# Reading a minibinder's interface with YxiS, side chain by side chain

The surface that this binder covered on YxiS, a protein from Bacillales, was mostly helical. It included a cluster of charged side chains, a stretch of leucines, valines and phenylalanine, and a loop bearing acidic residues. All structures and binding outcomes described here came from computation, not from measurement.

Target sequence: MSRKDIEEQIIRDYERDEHMMILVFAQWCVNHDLDPHEVYLRAYPQQAANPALQQAITLTVSKDESDEILDDTLLGVLSLFGNEELAFVVTEEMQNRKKN

Starting sequence of the 94-residue minibinder: HESREEREARIYRYGKEMLRFFMDLIRELAEKDPEGNRELRKELLKLLFQFAKNFIEGDLEGMRRASDRFWRKVKDYLPERREEFEELARRLFN

Predicted starting complex, target first:
């Protein structure tokens, strides 16, 4: 495998990991009546048109059709794949829910 | 001769690969027939999230159950992906 082939595989794996993380995140948002676009933009204010987010939203189902996604499951997935910015924003949302 | 550390690294590596694979299958189904396999994709999403939960919790047997259920539901729709699933399952679950 050439250096170019290795670099291309690393990029593909990063993109696949991003898509997976964002799907879990987007469905979690839908389940909690949050707009995934709004929450995502708080983590990444310069990335209003992320293709991975658009794809994830098309794959989500309504809150009534989804099983619960535990807060710890979402945080675990985000930490596993190193998305600290999104983890911080969702933690804020989880804390806001507890204030009431 | 597999150490505990080697076992944990294997499960971590191939657990991530299985998640990547399942996401690829859901995406492929959505591209192929967005409306025709919508109910199937809802069931697959549930299993994807169950697998992710078990993976985060370190529950290897729960991962096996979720992955087996996932594959049983998709095998007739994407039979060409069988060898990939079987190899990943073998590496992950031994």
């Amino acid at each position: 495998m050439s250096r170019k082939d290795i670099e291309e595989q690393i990029i593909r794996d990063y993109e696949r990991d991003e898509h997976m993380m964002i799907l879990v995140f987007a469905q979690w948002c839908v389940n909690h009546d949050l707009d995934p676009h709004e929450v995502y933009l708080r983590a990444y204010p310069q990335q209003a048109a992320n293709p991975a987010l658009q794809q994830a939203i098309t794959l989500t189902v309504s809150k009534d059709e989804s099983d619960e996604i535990l807060d710890d499951t979402l945080l675990g997935v985000l930490s596993l794949f190193g998305n600290e910015e999104l983890a911080f924003v969702v933690t804020e949302e989880m804390q806001n829910r507890k204030k009431n | 001769h597999e150490s505990r550390e080697e076992r944990e690294a294997r499960i971590y590596r191939y657990g991530k690969e299985m998640l990547r694979f399942f996401m690829d299958l859901i995406r492929e189904l959505a591209e192929k027939d967005p409306e025709g396999n919508r109910e199937l994709r809802k069931e697959l999403l549930k299993l994807l999230f169950q697998f992710a939960k078990n993976f985060i919790e370190g529950d290897l047997e729960g991962m096996r159950r979720a992955s087996d259920r996932f594959w049983r539901k998709v095998k007739d729709y994407l039979p060409e992906r069988r060898e990939e699933f079987e190899e990943l399952a073998r590496r992950l679950f031994n």

The binder met the target with its first two helices. On helix 1, R20 and D24 formed salt bridges with the target's D17 and R16, respectively, while K16 lay against target F81. On helix 2, L45 and F49 met target L23, K42 paired with target E65, and F55 and I56 sat beside target L80.

Each variant was made from, and compared with, the working design, meaning the best sequence up to that point.

## Helix 2, from the L80 patch to the target's acidic loop

F55L and I56L, made together on helix 2, were disfavored by the calculation. L55 only grazed target L80, where the phenylalanine had rested, and L56 kept target G76 and L80 but traded V77 for T73. Binder Y12 also lost L80. Since both replacements were still hydrophobic, shape probably mattered here. The starting sequence remained the working design.

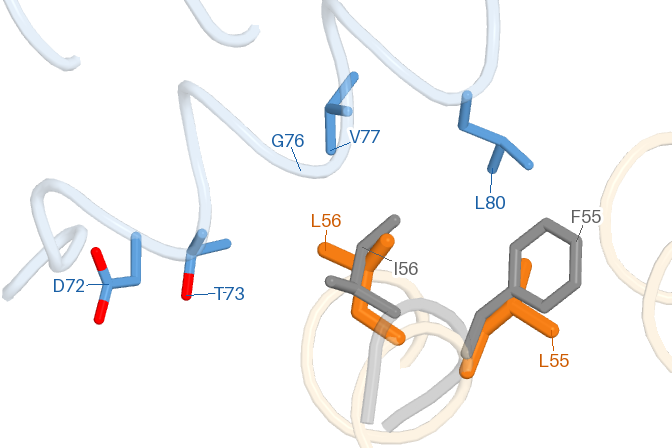
Binder mutations I56L and F55L near target D72, T73, G76, V77 and L80, with old side chains in gray, new ones in orange and target residues in blue. Only one of the repeated predictions is pictured each time, with dashes for its possible hydrogen bonds; the text follows the consensus of the predictions, so the two can differ.

Q50R on helix 2 came with Y77E on helix 3, and the calculation favored the pair. The glutamine had only brushed target D67, whereas the longer, positively charged arginine formed a salt bridge with it. Binder R27 also settled against target H19. Binder position 77 had no lasting target contact before or after, but its share of the gain could not be separated. Both mutations were carried forward.

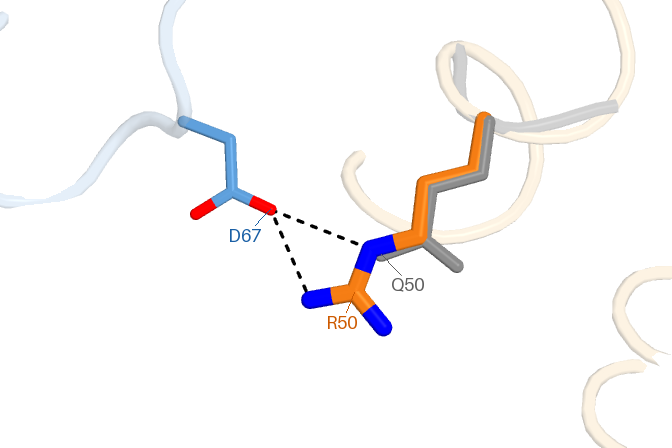
Binder mutation Q50R beside target D67.

## Behind the binding face

The combination of K73L on helix 3 and F85Y on helix 4 was strongly favored. Neither position held a steady contact with the target in either form, and the only new feature at the interface was binder E17 lying near the like-charged target D13. The contacts did not explain the gain, though an effect on the binder's own fold was possible. Both mutations joined the working design.

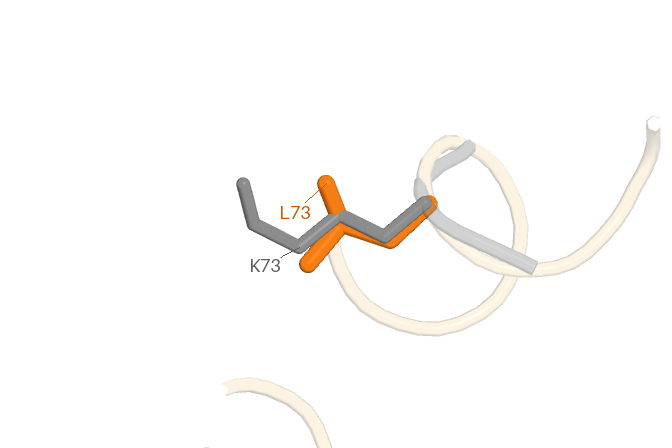
Binder mutation K73L, with no target residue close enough to draw.

## The middle of helix 2

With R50H alone, the calculation disfavored the variant, and arginine stayed. The salt bridge to target D67 became a hydrogen bond. Histidine is shorter than arginine and usually neutral, and its rigid ring may have fitted this acidic loop less well.

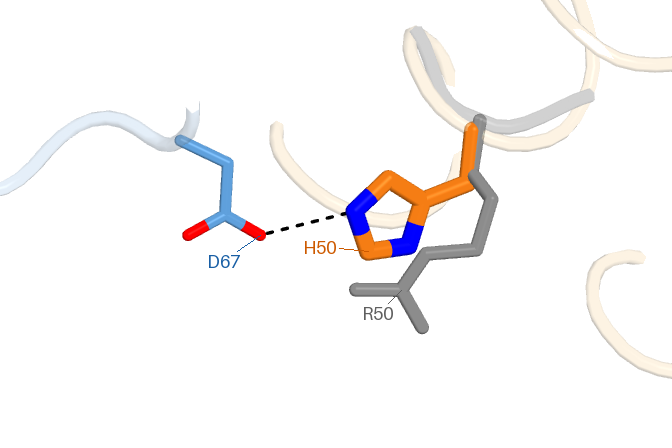
Binder mutation R50H next to target D67.

L45V was strongly disfavored and was set aside. Valine still touched target L23, as leucine had, but over on helix 1, binder L19 lost target M20. Valine has less reach and is less comfortable in a helix, so it may have altered how the two helices sat on the target.

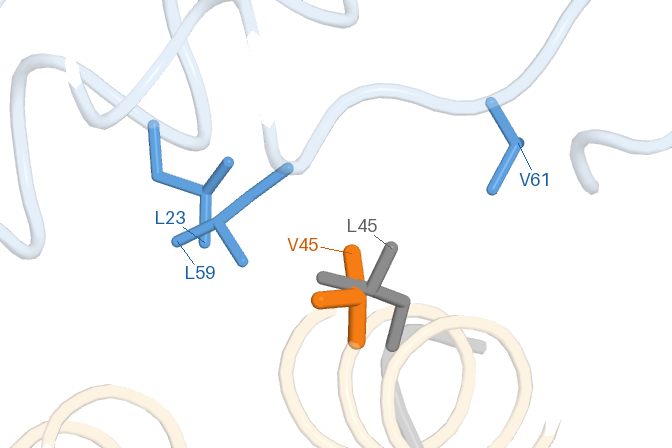
Binder mutation L45V with target L23, L59 and V61.

## Along helix 1

Near the end of helix 1, E31F was favored by the calculation and entered the working design. The glutamate had skimmed target Q55, and the phenylalanine found no steady partner on the target. Nearby, however, binder I26 came to rest on target L59, and binder R27 gained a hydrogen bond to target H19. The benefit therefore seemed indirect, perhaps through better seating of this part of the helix.

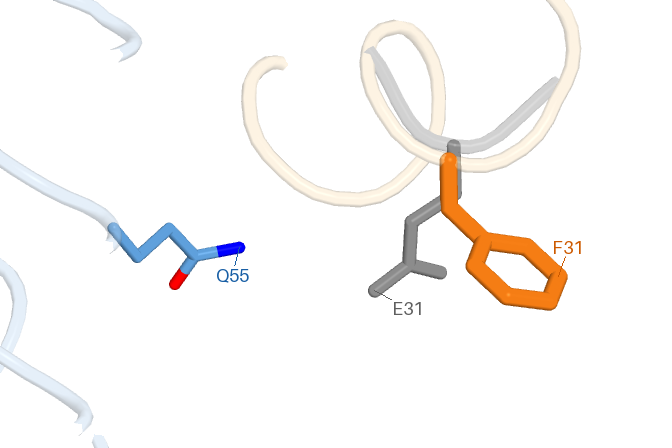
Binder mutation E31F near target Q55.

Pairing K16G with D24N gave a strongly disfavored variant, which was dropped. The lysine's long hydrocarbon stem had lain across target L80 and F81, and glycine left nothing in its place. Asparagine kept the size of aspartate without its charge, and the salt bridge to target R16 disappeared. Either loss could have been responsible, as could glycine's tendency to loosen a helix.

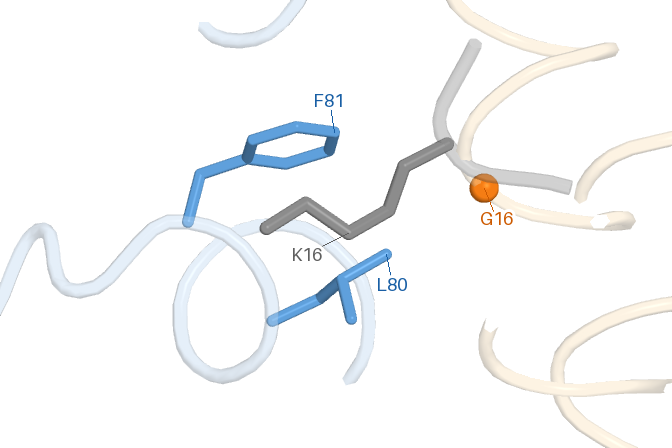
Binder mutation K16G beside target L80 and F81.

D24Q, made on its own, was also strongly disfavored, so aspartate remained. The neutral glutamine did not engage target R16. In addition, binder R20 no longer leaned on target D13, and binder R27 lost its hydrogen bond to target H19. This suggested that the charge pair at position 24 helped hold its neighbors in place.

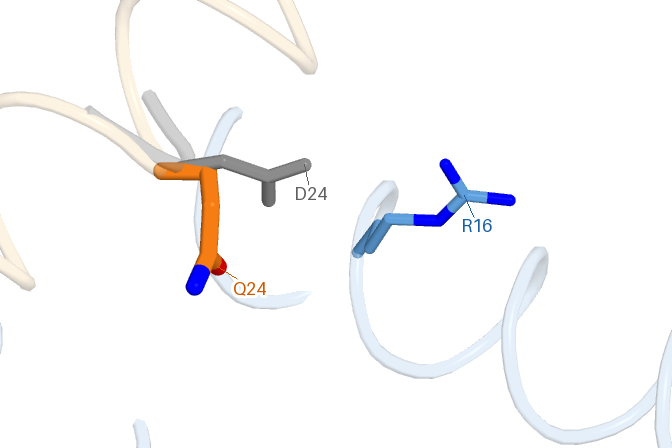
Binder mutation D24Q with target R16.

## The target's charged cluster and acidic loop

R20G on helix 1 and L48I on helix 2 were together strongly disfavored, and neither was kept. R20 had bridged to both D13 and D17 of the target, while glycine made only glancing contact with target R16 and M20. Position 48 gave up a faint touch on target L23. Binder K16 picked up a salt bridge to D17, which evidently did not compensate. Losing the arginine looked like the larger cost, though it was not tested alone.

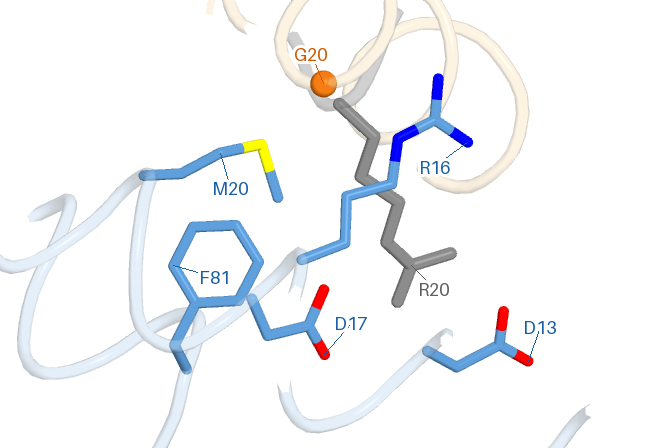
Binder mutation R20G among target D13, R16, D17, M20 and F81.

When R50Q was combined with R91E on helix 4, the variant was neither favored nor disfavored, and the working design stood. Glutamine replaced the salt bridge to target D67 with a hydrogen bond, while position 91 had no stable target contact either way. Histidine had made the same trade and fared worse, so charge alone did not account for position 50. Glutamine may have been an adequate partner, or R91E may have offset a loss.

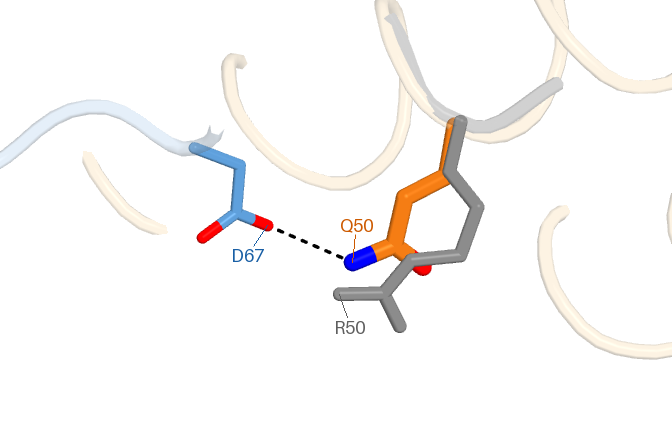
Binder mutation R50Q next to target D67.

K16L plus R20Y, both on helix 1, was strongly disfavored by the calculation and went no further. Leucine kept target F81 but lost L80. Tyrosine lay against target R16 and D17 and hydrogen-bonded to D17, but an uncharged ring could not reproduce the arginine's salt bridges. Target R16 also switched partners, from binder D24 to binder E17.

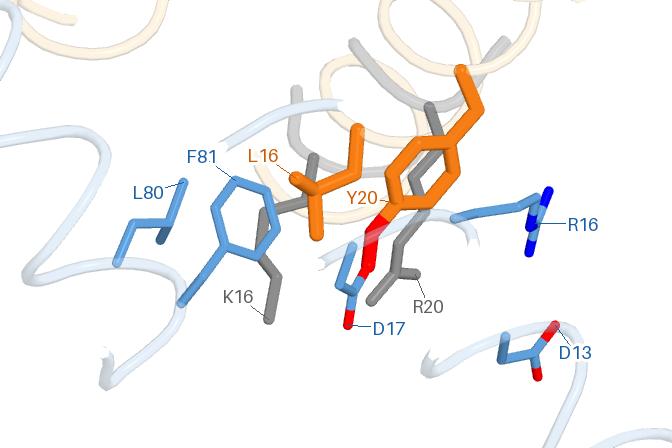
Binder mutations R20Y and K16L with target D13, R16, D17, L80 and F81.

A variant carrying R20K and I56N was strongly disfavored as well, leaving the working design unchanged. Lysine preserved the bridge to target D17 but not to D13, possibly because it lacks arginine's broad, forked tip. On helix 2, asparagine hydrogen-bonded to the backbone of target D72 and abandoned the isoleucine's nonpolar contact with G76 and V77. The damage could have come from either site.

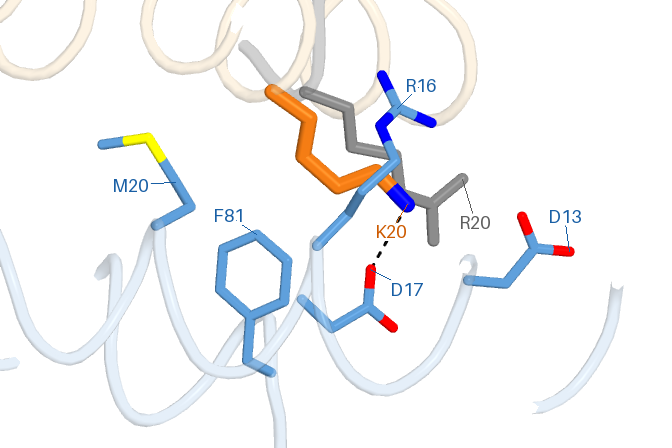
Binder mutation R20K among target D13, R16, D17, M20 and F81.

## Around target L59 and L23

A30K, on helix 1, was disfavored and was not adopted. The alanine had scarcely reached target L59, and the lysine lay along both T58 and L59. Meanwhile, binder I26 lost L59 and binder R27 stopped resting against target Q55. The larger side chain appeared to gain its contacts at its neighbors' expense.

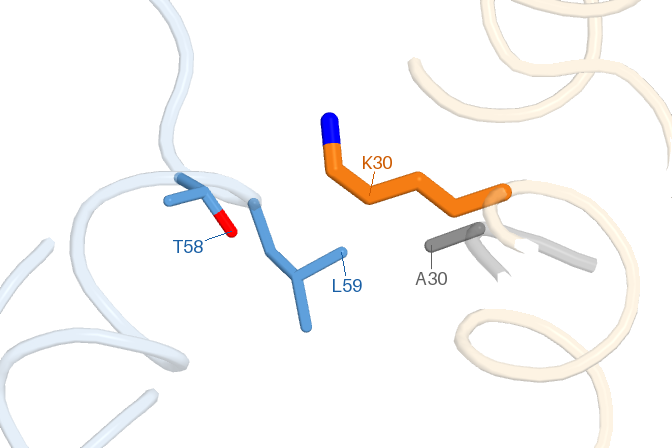
Binder mutation A30K beside target T58 and L59.

K16I with F49S was strongly disfavored and discarded. In the working design, the F49 ring on helix 2 nestled among target L23, V24, Q27 and I69, while K16 covered target L80 and F81. The variant could not be placed reliably on the target, so its contacts were unknown. A small, polar serine would be expected to leave much of the ring's space empty.

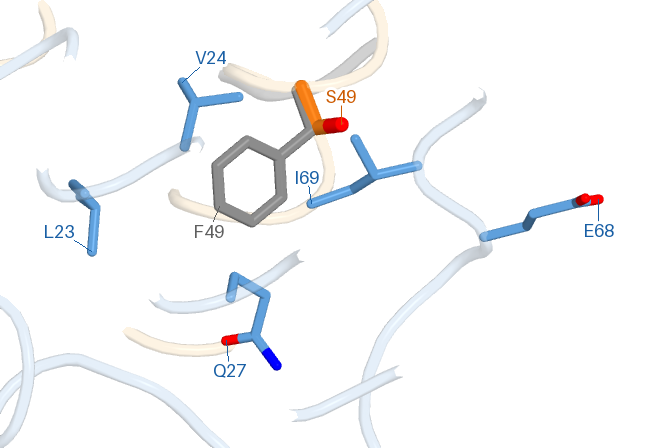
Binder mutation F49S, with the variant laid onto the earlier design's pose, near target L23, V24, Q27, E68 and I69.

For K16M with I56H, the result was again a strongly disfavored variant that was not kept. Here too, no trustworthy arrangement of the complex emerged. The polar histidine ring may have been a poor match for the surface at target G76 and V77, but its effect could not be untangled from that of replacing K16.

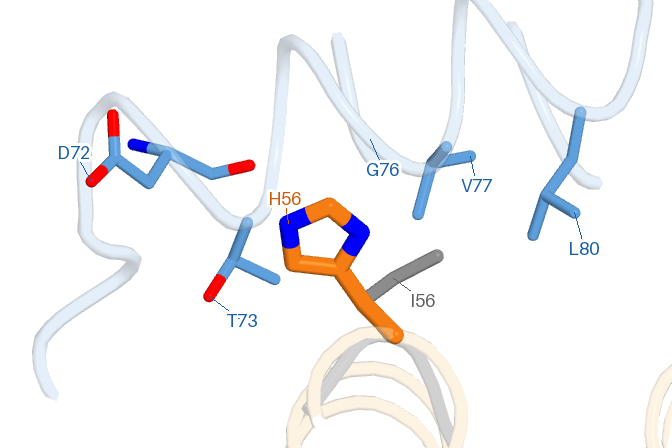
Binder mutation I56H with target D72, T73, G76, V77 and L80.

K16S and F49M together were disfavored by the calculation, so both earlier residues stayed. Methionine reached the same target residues as the phenylalanine, namely L23, V24, Q27 and I69. Serine touched target F81 but not L80, and binder L19 lost F81. The setback was milder than with K16I and F49S, consistent with a need for hydrophobic bulk at position 49, although the variants also differed at position 16.

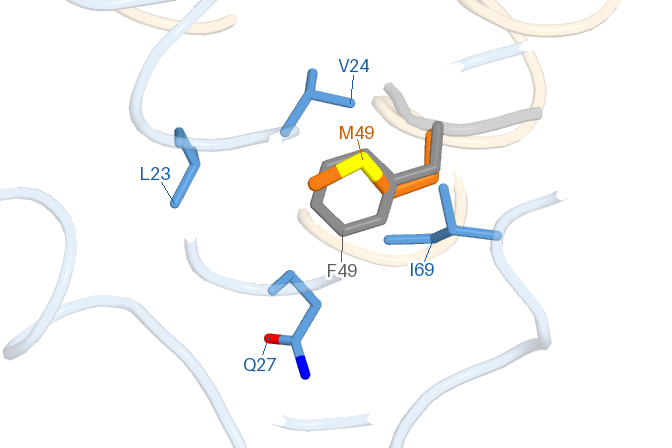
Binder mutation F49M among target L23, V24, Q27 and I69.

## The rim of the interface

On helix 2, R41F combined with K53T was strongly disfavored and left behind. R41 had made only passing contact with target L59, and phenylalanine made none that lasted. Threonine hydrogen-bonded to target T73 but gave up the lysine's contact with L70. Helix 1 was affected too, with binder L19 slipping off target F81, so the pair may have shifted the binder more broadly.

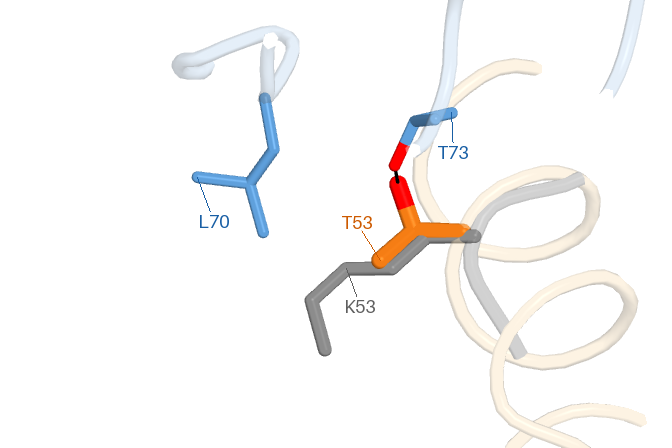
Binder mutation K53T near target L70 and T73.

Y12R and R27V, on helix 1, were strongly disfavored as a pair and were not retained. Arginine at position 12 still met target L80, as tyrosine had. Valine at position 27 stayed against target Q55 but lost H19, and its side chain could not make the arginine's hydrogen bonds to either. Those losses offered the more visible explanation, though a new charge beside L80 may also have hurt.

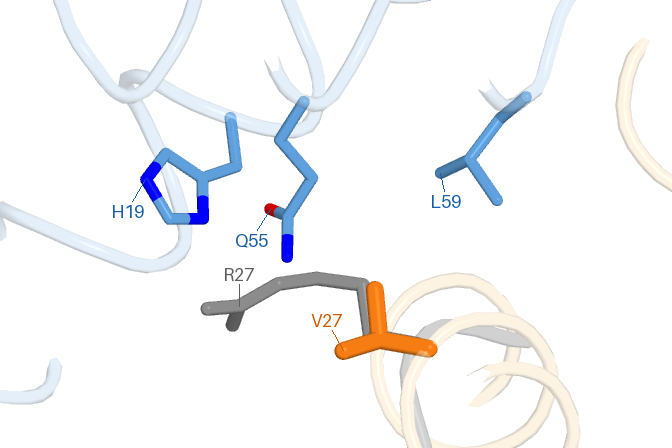
Binder mutation R27V with target H19, Q55 and L59.

## The whole interface

The best design overall carried E31F, Q50R, K73L, Y77E and F85Y. The calculation strongly favored it over the start, and its interface was predicted with confidence.

Final sequence: HESREEREARIYRYGKEMLRFFMDLIRELAFKDPEGNRELRKELLKLLFRFAKNFIEGDLEGMRRASDRFWRLVKDELPERREEYEELARRLFN

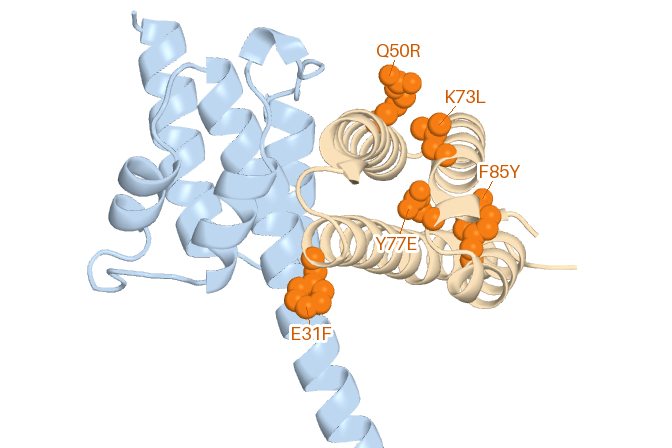
The whole final complex, with the target in pale blue, the binder in pale orange and side chains that differ from the start as orange spheres.

On helix 1, the predictions favored side chains that complemented the target's polar groups: arginine at 20 for D13 and D17, aspartate at 24 for R16, and arginine at 27 for H19 and Q55. They also favored keeping lysine at 16, stretched over target L80 and F81. The evidence was cleanest for position 24, since the others changed only in pairs.

On helix 2, they favored hydrophobic side chains of the proper shape: leucine at 45 against target L23, phenylalanine at 49 among L23, V24, Q27 and I69, phenylalanine at 55 by L80, and isoleucine at 56 over G76 and V77. Of these, only position 45 was tested alone. Along the target's loop, lysine at 53 suited L70 and arginine at 50 suited D67, with glutamine a possible alternative at 50.

The changes to avoid, according to the predictions, were neutralizing binder positions 20 or 24, shrinking the hydrophobic residues of helix 2 or making them polar, and crowding position 30 with lysine. A new hydrogen bond did not rescue variants that gave up existing packing. Of the retained mutations, only Q50R made steady contact with YxiS, so the favored binder also depended on residues beside and behind its binding face.